Designing a minibinder against a Leptothrix ochracea regulator

How can a small, highly charged protein settle onto a surface that is partly oily and partly polar? That is the problem posed by this site on the LuxR C-terminal-related transcriptional regulator from Leptothrix ochracea. Its helices present leucine, phenylalanine and methionine close to acids, arginines and other polar groups. A binder must cover the oily part without burying polar atoms that lack partners.

Target sequence: MEILMVDDHVLFRDGLALMMTQCFPHVVLREAASLSSAIKQLRRPPAVEMVLLDLGLSDSSGLDSIDRLRKIAPDVTLIVLSGDDRPETVVASIERGAAGFIPKTARSGVIETGLRTVIEGGVYIPRAAVQLVRGVAPGEGKGWAEVGLSQRQIEVLYGLSAGDATKTIARHMNVAESTIKTHLVGIYRKLGVTSRTEAVLAAARYGLLDNLLSTQRHP

Starting 88-residue minibinder: EEEEEEEEDEEDDEEDEEEFERLLEKLARLRKRIRKIEESDEDEEEKRRKKRKLYNTFFDYIQVGSEAGLEEEAEKEVKRFKKEKKRR

Folding the sequences together gives this model.
Amino acid sequence: MEILMVDDHVLFRDGLALMMTQCFPHVVLREAASLSSAIKQLRRPPAVEMVLLDLGLSDSSGLDSIDRLRKIAPDVTLIVLSGDDRPETVVASIERGAAGFIPKTARSGVIETGLRTVIEGGVYIPRAAVQLVRGVAPGEGKGWAEVGLSQRQIEVLYGLSAGDATKTIARHMNVAESTIKTHLVGIYRKLGVTSRTEAVLAAARYGLLDNLLSTQRHP
Amino acid sequence: EEEEEEEEDEEDDEEDEEEFERLLEKLARLRKRIRKIEESDEDEEEKRRKKRKLYNTFFDYIQVGSEAGLEEEAEKEVKRFKKEKKRR
């Protein structure tokens, strides 16, 4: 798996690279210290599958770097790894097309868990950002009952919100992984989103996860 | 980043230097433990399992050095760890 780390803070980048080499032996890590260097790297084979993007790059400002990378490499999974972890920044990152957000300010165990989650294909969003949007429906006025998610789709959303990859959700539900992917298409259509990360955020906005998360049990 | 924007006072500098010296001793012990694991007869999966927590601890210590304004010294330690790993 080819991952490009984009961070101009040399100490953090080098320290994380050492940790990632030990924790994720299947990852081939490439590094860039600037957005312009990252763009050059994205054009070089082998194809990069994931970008770990710092928002504090010297040659770009905050969320604009997300827009630049999404435009140039729309097929790459973009994970924000940033010290600016205010819930508003996290939400804005996801809305601009980031597939996940891991705070740089967290302890190494939390960073490793977040990286493992996203590398394995799960969704990682800081809880404070989910709580910020809780109960704030998009401007369409669509309510929970109008979304019309099936019981199986709700189970998939539980797994996504827990950070589980599609393989893990499939195993827990005792179905093929292709069945989970079919459920995801239906979920995306019903929630009006295009990614699993957006699906988790949208579910929080509609208040769908409030009820599910608070009970820990299902009917 | 926010950690790079912290200012240091003269009294904070003296306390940070003492804390960093203790940090360097901890880092040296970590490197020694990692070397022992690398030199052992265990298979690569077992070596990786044992080293995982040590590299996490290394990362946390490097972040402590950065927060204390001792980034240049912490960079030297990262380079030492990178050099040791490449030899293996």
């Amino acid at each position: 798996m080819e991952i490009l780390m984009v961070d101009d803070h040399v100490l953090f980048r080098d320290g994380l690279a050492l940790m990632m080499t030990q924790c994720f032996p299947h990852v081939v890590l490439r590094e860039a210290a600037s957005l312009s260097s990252a763009i050059k790297q994205l054009r070089r084979p082998p194809a990069v599958e994931m970008v770990l993007l710092d928002l504090g790059l010297s040659d770009s400002s905050g969320l604009d770097s997300i827009d630049r990378l999404r435009k140039i490499a729309p097929d790459v999974t973009l994970i924000v790894l940033s010290g600016d972890d205010r819930p508003e920044t996290v939400v804005a990152s996801i809305e601009r097309g980031a597939a996940g957000f891991i705070p740089k300010t967290a302890r190494s165990g939390v960073i490793e868990t977040g990286l493992r989650t996203v590398i394995e294909g799960g969704v990682y969003i800081p809880r404070a950002a989910v709580q910020l949007v809780r109960g704030v429906a998009p401007g369409e006025g669509k309510g929970w009952a109008e979304v019309g998610l099936s019981q199986r789709q709700i189970e998939v959303l539980y797994g996504l919100s827990a950070g589980d990859a599609t393989k893990t959700i499939a195993r827990h539900m005792n179905v093929a992984e292709s069945t989970i992917k079919t459920h995801l298409v239906g979920i995306y259509r019903k929630l009006g989103v295009t990614s699993r990360t957006e699906a988790v955020l949208a579910a929080a906005r509609y208040g769908l996860l409030d009820n599910l998360l608070s009970t820990q049990r299902h009917p | 980043e926010e950690e790079e924007e912290e200012e240091e006072d003269e009294e904070d500098d003296e306390e940070d230097e003492e804390e960093f010296e203790r940090l360097l001793e901890k880092l040296a012990r970590l490197r020694k433990r990692i070397r022992k694991i690398e030199e052992s007869d265990e298979d690569e999966e077992e070596k990786r399992r044992k080293k995982r927590k040590l590299y996490n601890t290394f990362f946390d210590y490097i972040q402590v050095g950065s927060e204390a304004g001792l980034e240049e010294e912490a960079e030297k330690e990262v380079k030492r760890f990178k050099k040791e790993k490449k030899r293996r």

All structures and binding outcomes here are computed, and none is measured. Each trial is compared with the baseline, the best design so far, beginning with a starting design that the model cannot place reliably on the target. Residues belong to the binder unless marked as the target's.

Q: What does Glu2Ile do in the binder's opening loop?

A: It is predicted to be harmless but no help, and is not kept. Neither version has a dependable placement. One hydrophobic side chain in a long acidic stretch is probably too little to create an anchor.

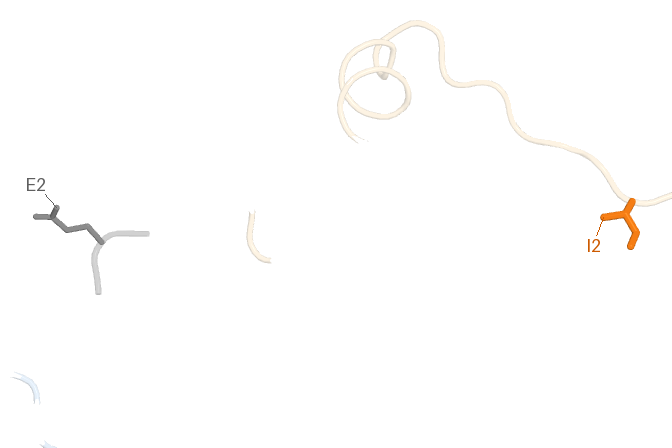
Glu2Ile, with the old binder overlaid on the new pose and no target residue near enough to draw; close-ups show old side chains in gray, new ones in orange and target residues in blue. Dashes in these pictures mark polar contacts in a single prediction; a bond that most other predictions lack is treated as absent in the text.

Q: How do Glu1Gln, in that loop, and Asp60Tyr, in helix 2, fare together?

A: The pair underperforms in silico and is dropped. Both changes remove a negative charge, and tyrosine adds a bulky ring. With no reliable binding geometry before or after, contacts cannot explain the decline.

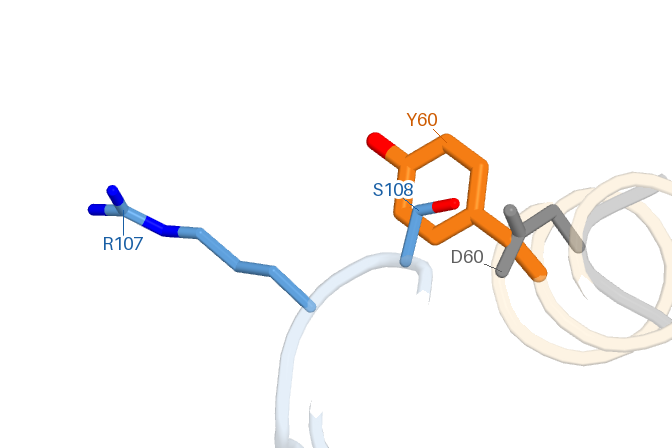
Asp60Tyr, shown with target Arg107 and Ser108.

Q: What about Glu2Asn with Arg48Asn in helix 2?

A: The predicted effect is neutral, so the baseline stands. Replacing an acid and a base with amides preserves the net charge and leaves the placement uncertain. Position 2 now appears indifferent to both a hydrophobic and a polar replacement.

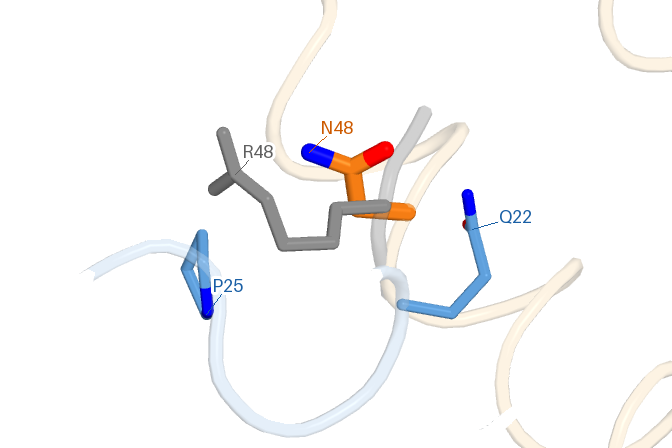
Arg48Asn beside target Gln22 and Pro25.

Q: What happens when helix 2 takes Tyr55Asp and Phe59Asn?

A: These changes are expected to hurt and are discarded. Neither design docks convincingly, so no particular lost contact can be blamed. Small polar groups in place of aromatic rings may leave less surface with which to cover an oily patch.

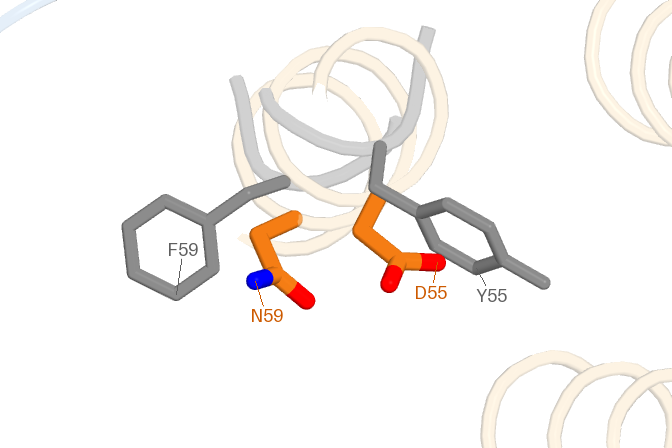
Phe59Asn and Tyr55Asp, with the old binder overlaid on the new pose and no target residue within drawing range.

Q: How does Gln63Thr in helix 2 combine with Phe81Tyr in helix 3?

A: The combination is predicted to be harmful and is left behind. The binding mode remains unresolved. Threonine is shorter and less suited to a helix than glutamine, while tyrosine adds a hydroxyl that needs a partner, so either could be a liability.

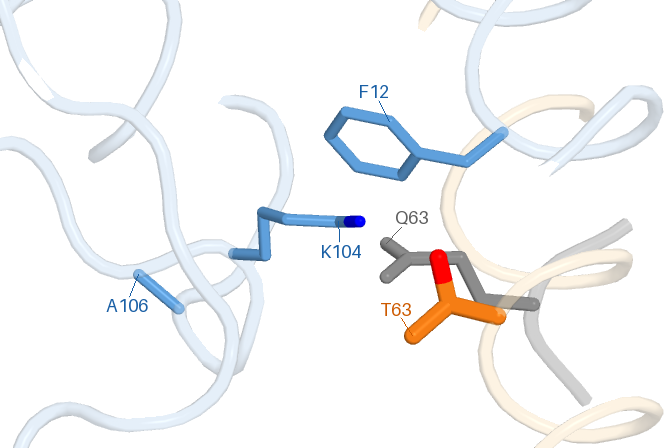
Gln63Thr with target Phe12, Lys104 and Ala106.

Q: What comes of Glu4Ala in the opening loop and Glu71Ile in helix 3?

A: This variant underperforms in silico, and the starting design remains the baseline. Trading acids for nonpolar side chains yields no trustworthy placement, and there are no dependable contacts to say why it does worse.

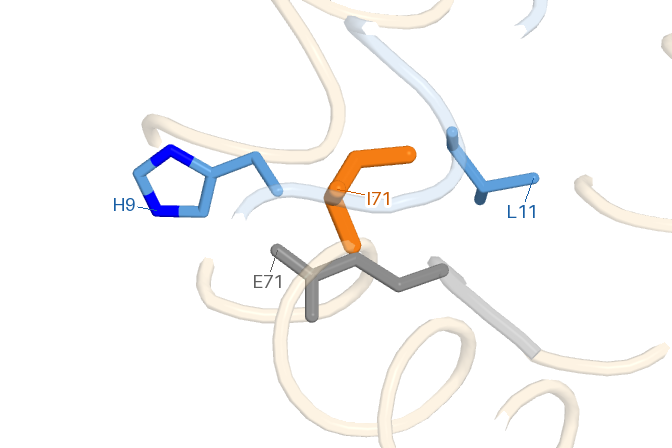
Glu71Ile alongside target His9 and Leu11.

Q: And Arg48Glu with Phe59Met, both in helix 2?

A: Together they are expected to hurt, so neither is retained. One reverses a charge, and the other swaps a rigid ring for a flexible hydrophobic chain. The binder still has no settled position, and the two effects cannot be separated.

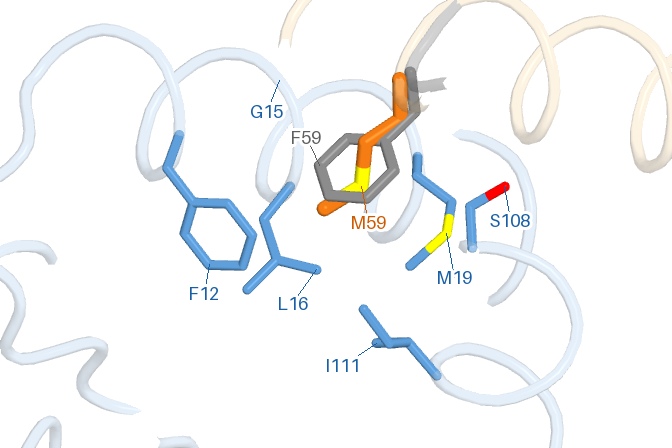
Phe59Met among target Phe12, Gly15, Leu16, Met19, Ser108 and Ile111.

Q: What follows from Lys51Tyr in helix 2 and Val78Arg in helix 3?

A: The pair is predicted to be harmful and is set aside. A charged chain becomes an aromatic ring at one position, and a compact hydrophobic group becomes long and charged at the other. Docking stays uncertain, so this trial alone cannot show which is responsible.

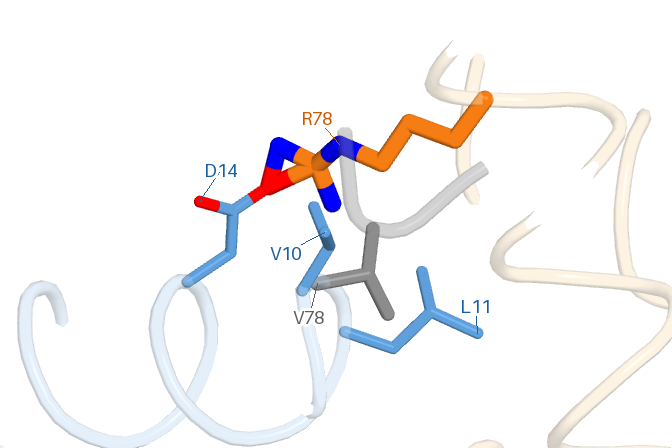
Val78Arg near target Val10, Leu11 and Asp14, with the old binder overlaid on the new pose.

Q: What does Lys51Tyr do alone?

A: It outperforms the baseline in silico by a wide margin and is carried forward. The binder now takes a well-defined position, with Tyr51 resting against target Gln22. A ring offers a broader, stiffer surface than lysine, though this contact hardly explains so large a gain. The comparison also implicates Val78Arg in the previous trial's decline, perhaps because arginine is too large for that spot.

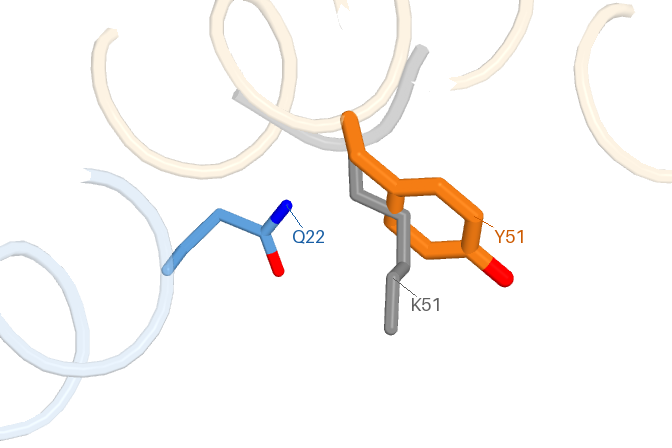
Lys51Tyr next to target Gln22.

Q: How does this baseline respond to Arg52Phe in helix 2 and Lys85Ile in helix 3?

A: The changes are expected to hurt badly and are rejected. In the baseline, Arg52 forms a salt bridge with target Glu112, despite the like charge of target Arg116 nearby, and Lys85 lies against target Thr21. The variant loses its reliable placement. Phenylalanine cannot supply the salt bridge, a plausible cost, but isoleucine beside a polar residue may contribute too.

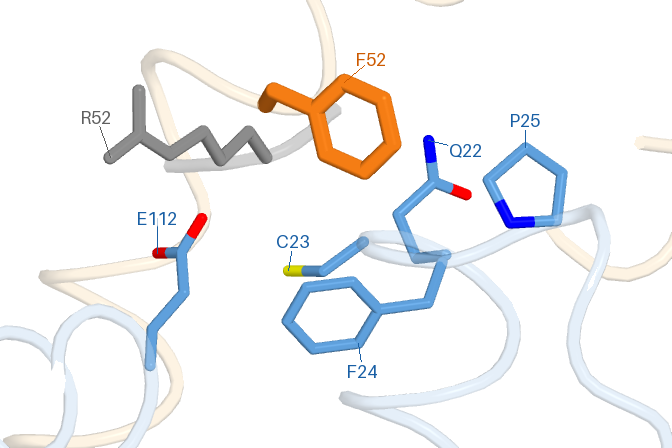
Arg52Phe with target Gln22, Cys23, Phe24, Pro25 and Glu112, the variant overlaid on the earlier design's pose.

Q: What is the effect of Tyr51Asn with Phe59Ile?

A: The variant underperforms severely in silico and is dropped. Tyr51 meets target Gln22 in the baseline, while Phe59 nestles among target Phe12, Gly15, Leu16, Met19, Ser108 and Ile111. With both rings gone, the model can no longer place the binder with confidence. Glycine's lack of a side chain probably leaves a hollow that phenylalanine fills well, although losing Tyr51 could itself account for the result.

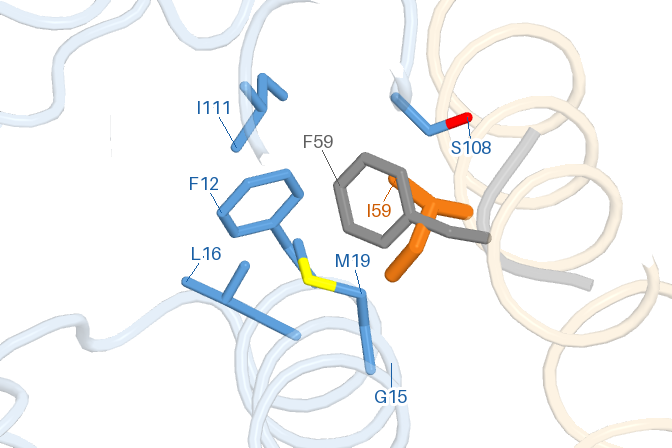
Phe59Ile surrounded by target Phe12, Gly15, Leu16, Met19, Ser108 and Ile111.

Q: Where do Gln63Met and Lys85Gln lead?

A: They are predicted to be helpful, and both join the baseline. Gln63 touches target Phe12 and hydrogen-bonds to the backbone of target Lys104; methionine gives up that bond but offers the ring a more hydrophobic neighbor. Gln85 keeps lysine's contact with target Thr21 and also reaches target Leu18, touching it and hydrogen-bonding to its backbone. Ile62 gains contact with target Gly15. Either change could drive the improvement.

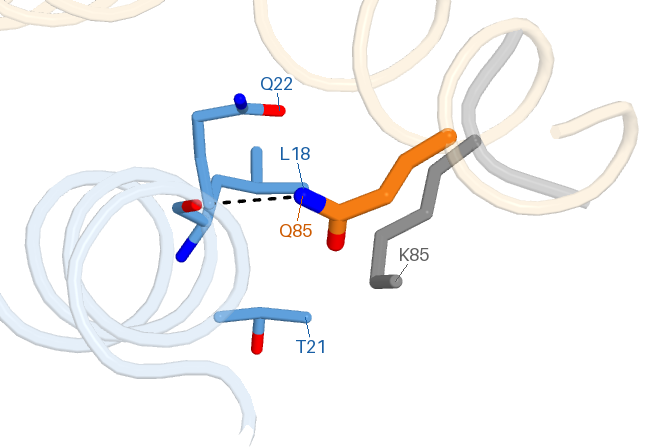
Lys85Gln with target Leu18, Thr21 and Gln22.

Q: What about Tyr55His in helix 2 together with Phe81Tyr?

A: This pairing is predicted to be very harmful and is not adopted. Tyr55 spans target Leu18, Met19 and Gln22, whereas histidine reaches only target Gln22, adding a hydrogen bond there. Tyr81 meets target Leu18 more fully than Phe81 does, and Glu75 reaches target Leu11. However, Phe58 and Ile62 leave target Gly15, and Lys82 loses its packing against target Asp14. The new bond seems a poor exchange for hydrophobic cover, though Phe81Tyr, now in two unfavorable pairs, may share the blame.

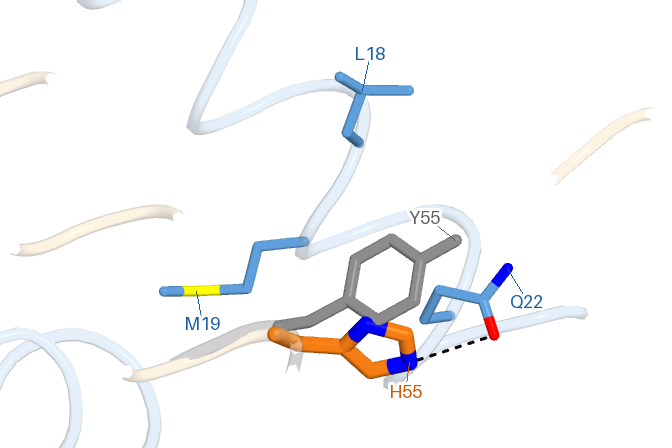
Tyr55His beside target Leu18, Met19 and Gln22.

Q: How do Asp41Asn, in a loop, and Ile62Leu, in helix 2, perform?

A: They are expected to help and become part of the baseline. Position 41 has no lasting target contact in either form, and Leu62 only grazes target Leu11 and Gly15, which Ile62 meets more firmly. Around them, Met63 and Glu75 gain target Leu11, Asn56 gains target Met19 as Tyr55 loses it, and Phe58 leaves target Gly15. The changed residues' own contacts do not explain the gain. Leucine's greater preference for helices, or a subtle reseating of the binder, might.

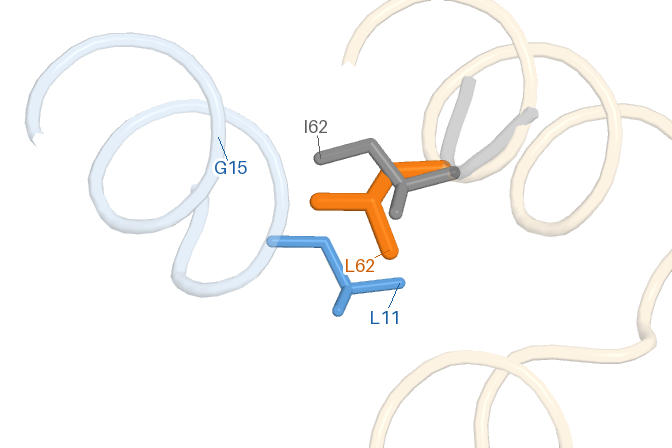
Ile62Leu with target Leu11 and Gly15.

Q: What results from Asn56Gly in helix 2 and Glu75Leu in helix 3?

A: The design underperforms in silico, leaving the baseline unchanged. Asn56 touches target Met19 and Ser108 and hydrogen-bonds to target Glu112; glycine retains only the backbone hydrogen bond to target Ser108. Leu75 adds target Val10 to the existing contact with target Leu11. Other contacts appear, including a hydrogen bond from Glu71 to target His9, but Gln85 loses its bond to the backbone of target Leu18. Removing a well-connected side chain and loosening the helix with glycine are plausible costs, though neither change is tested alone.

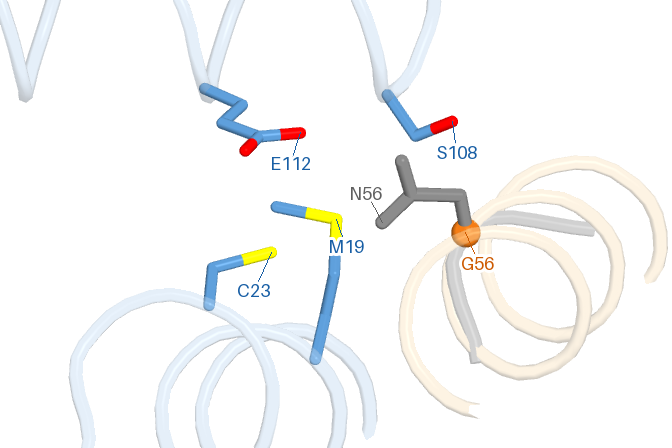
Asn56Gly with target Met19, Cys23, Ser108 and Glu112.

Q: What do Lys82Arg in helix 3 and Arg88Lys at the chain's end do?

A: They are expected to hurt greatly and are not kept. Arg82 preserves lysine's salt bridge with target Asp14 and its contact with target Leu18, and adds a bridge to target Glu31. Lys88 merely brushes target Gln22, to which Arg88 hydrogen-bonds. Leu62 gains target Leu11, while Asn56 loses target Met19. These shifts do not readily explain so large a decline, but they suggest that keeping the charge is not enough when shape and reach differ.

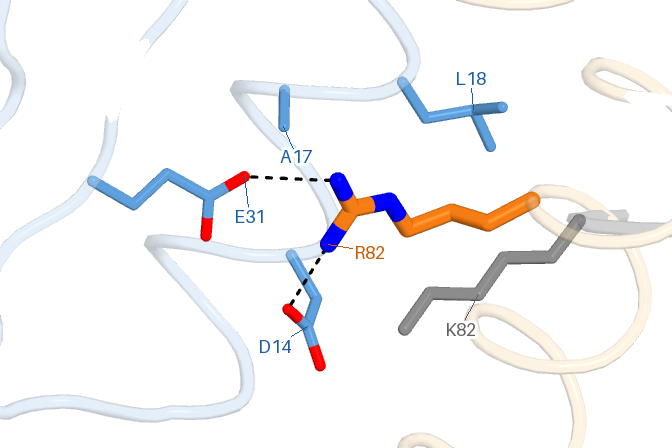
Lys82Arg with target Asp14, Ala17, Leu18 and Glu31.

Q: How does Leu70Ala, in the loop before helix 3, work with Glu75Leu?

A: The pair is predicted to be strongly harmful and is discarded. Neither residue at position 70 makes a steady target contact. Leu75 again touches target Val10 and Leu11, and Leu62 and Glu71 gain contacts. Yet hydrogen bonds vanish between Ser66 and target His9, Gln85 and target Leu18, and Arg88 and target Gln22. Leu70 may support the binder's own fold. Alternatively, Leu75 may shift helix 3, since both variants carrying it lose the Gln85 bond.

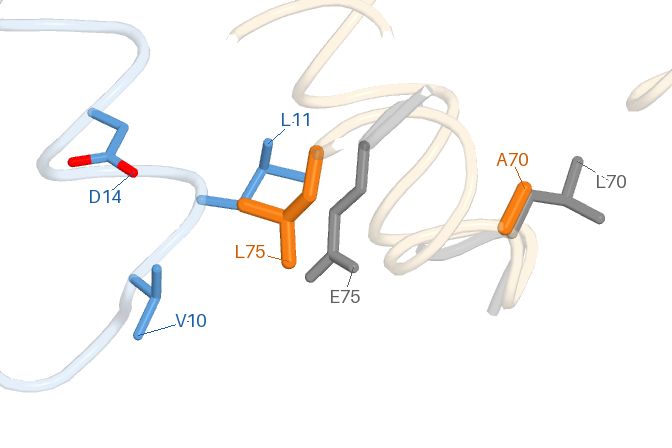
Glu75Leu and Leu70Ala, shown with target Val10, Leu11 and Asp14.

The best design overall carries Asp41Asn, Lys51Tyr, Ile62Leu, Gln63Met and Lys85Gln. It far outperforms the start in silico, and its interface is predicted with confidence.

Final sequence: EEEEEEEEDEEDDEEDEEEFERLLEKLARLRKRIRKIEESNEDEEEKRRKYRKLYNTFFDYLMVGSEAGLEEEAEKEVKRFKKEQKRR

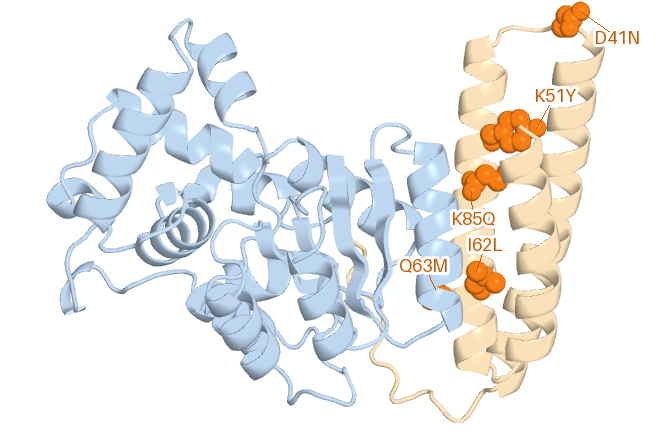
The whole final complex, with the target pale blue, the binder pale orange and side chains that differ from the start as orange spheres.

For this target, the predictions favor a hydrophobic center supplied by helix 2. Phe59 occupies the patch around target Gly15, Tyr55 and Phe58 cover target Leu18, and Met63 lies over target Leu11 and Phe12. They also favor tyrosine at 51, the only change shown to help on its own, although it is not among the final design's steady contacts.

Around that center, the predictions favor polar side chains with the reach to meet a partner. Arg52 and Asn56 engage target Glu112, Asp60 bonds to target Ser108, Ser66 to target His9, and Glu19 pairs with target Arg107. Further along, Val78 sits compactly against target Asp14, Lys82 forms a salt bridge with it, Gln85 bonds to the backbone of target Leu18, and Arg88 to target Gln22.

The predictions argue against arginine at 78 and, less certainly because those changes come in pairs, against replacing the rings at 55 and 59, stripping Asn56 or Leu70, putting hydrophobic groups at 52, 75 or 85, adding a hydroxyl at 81, or treating lysine and arginine as interchangeable. An added contact is a poor guide if the surrounding ones are lost.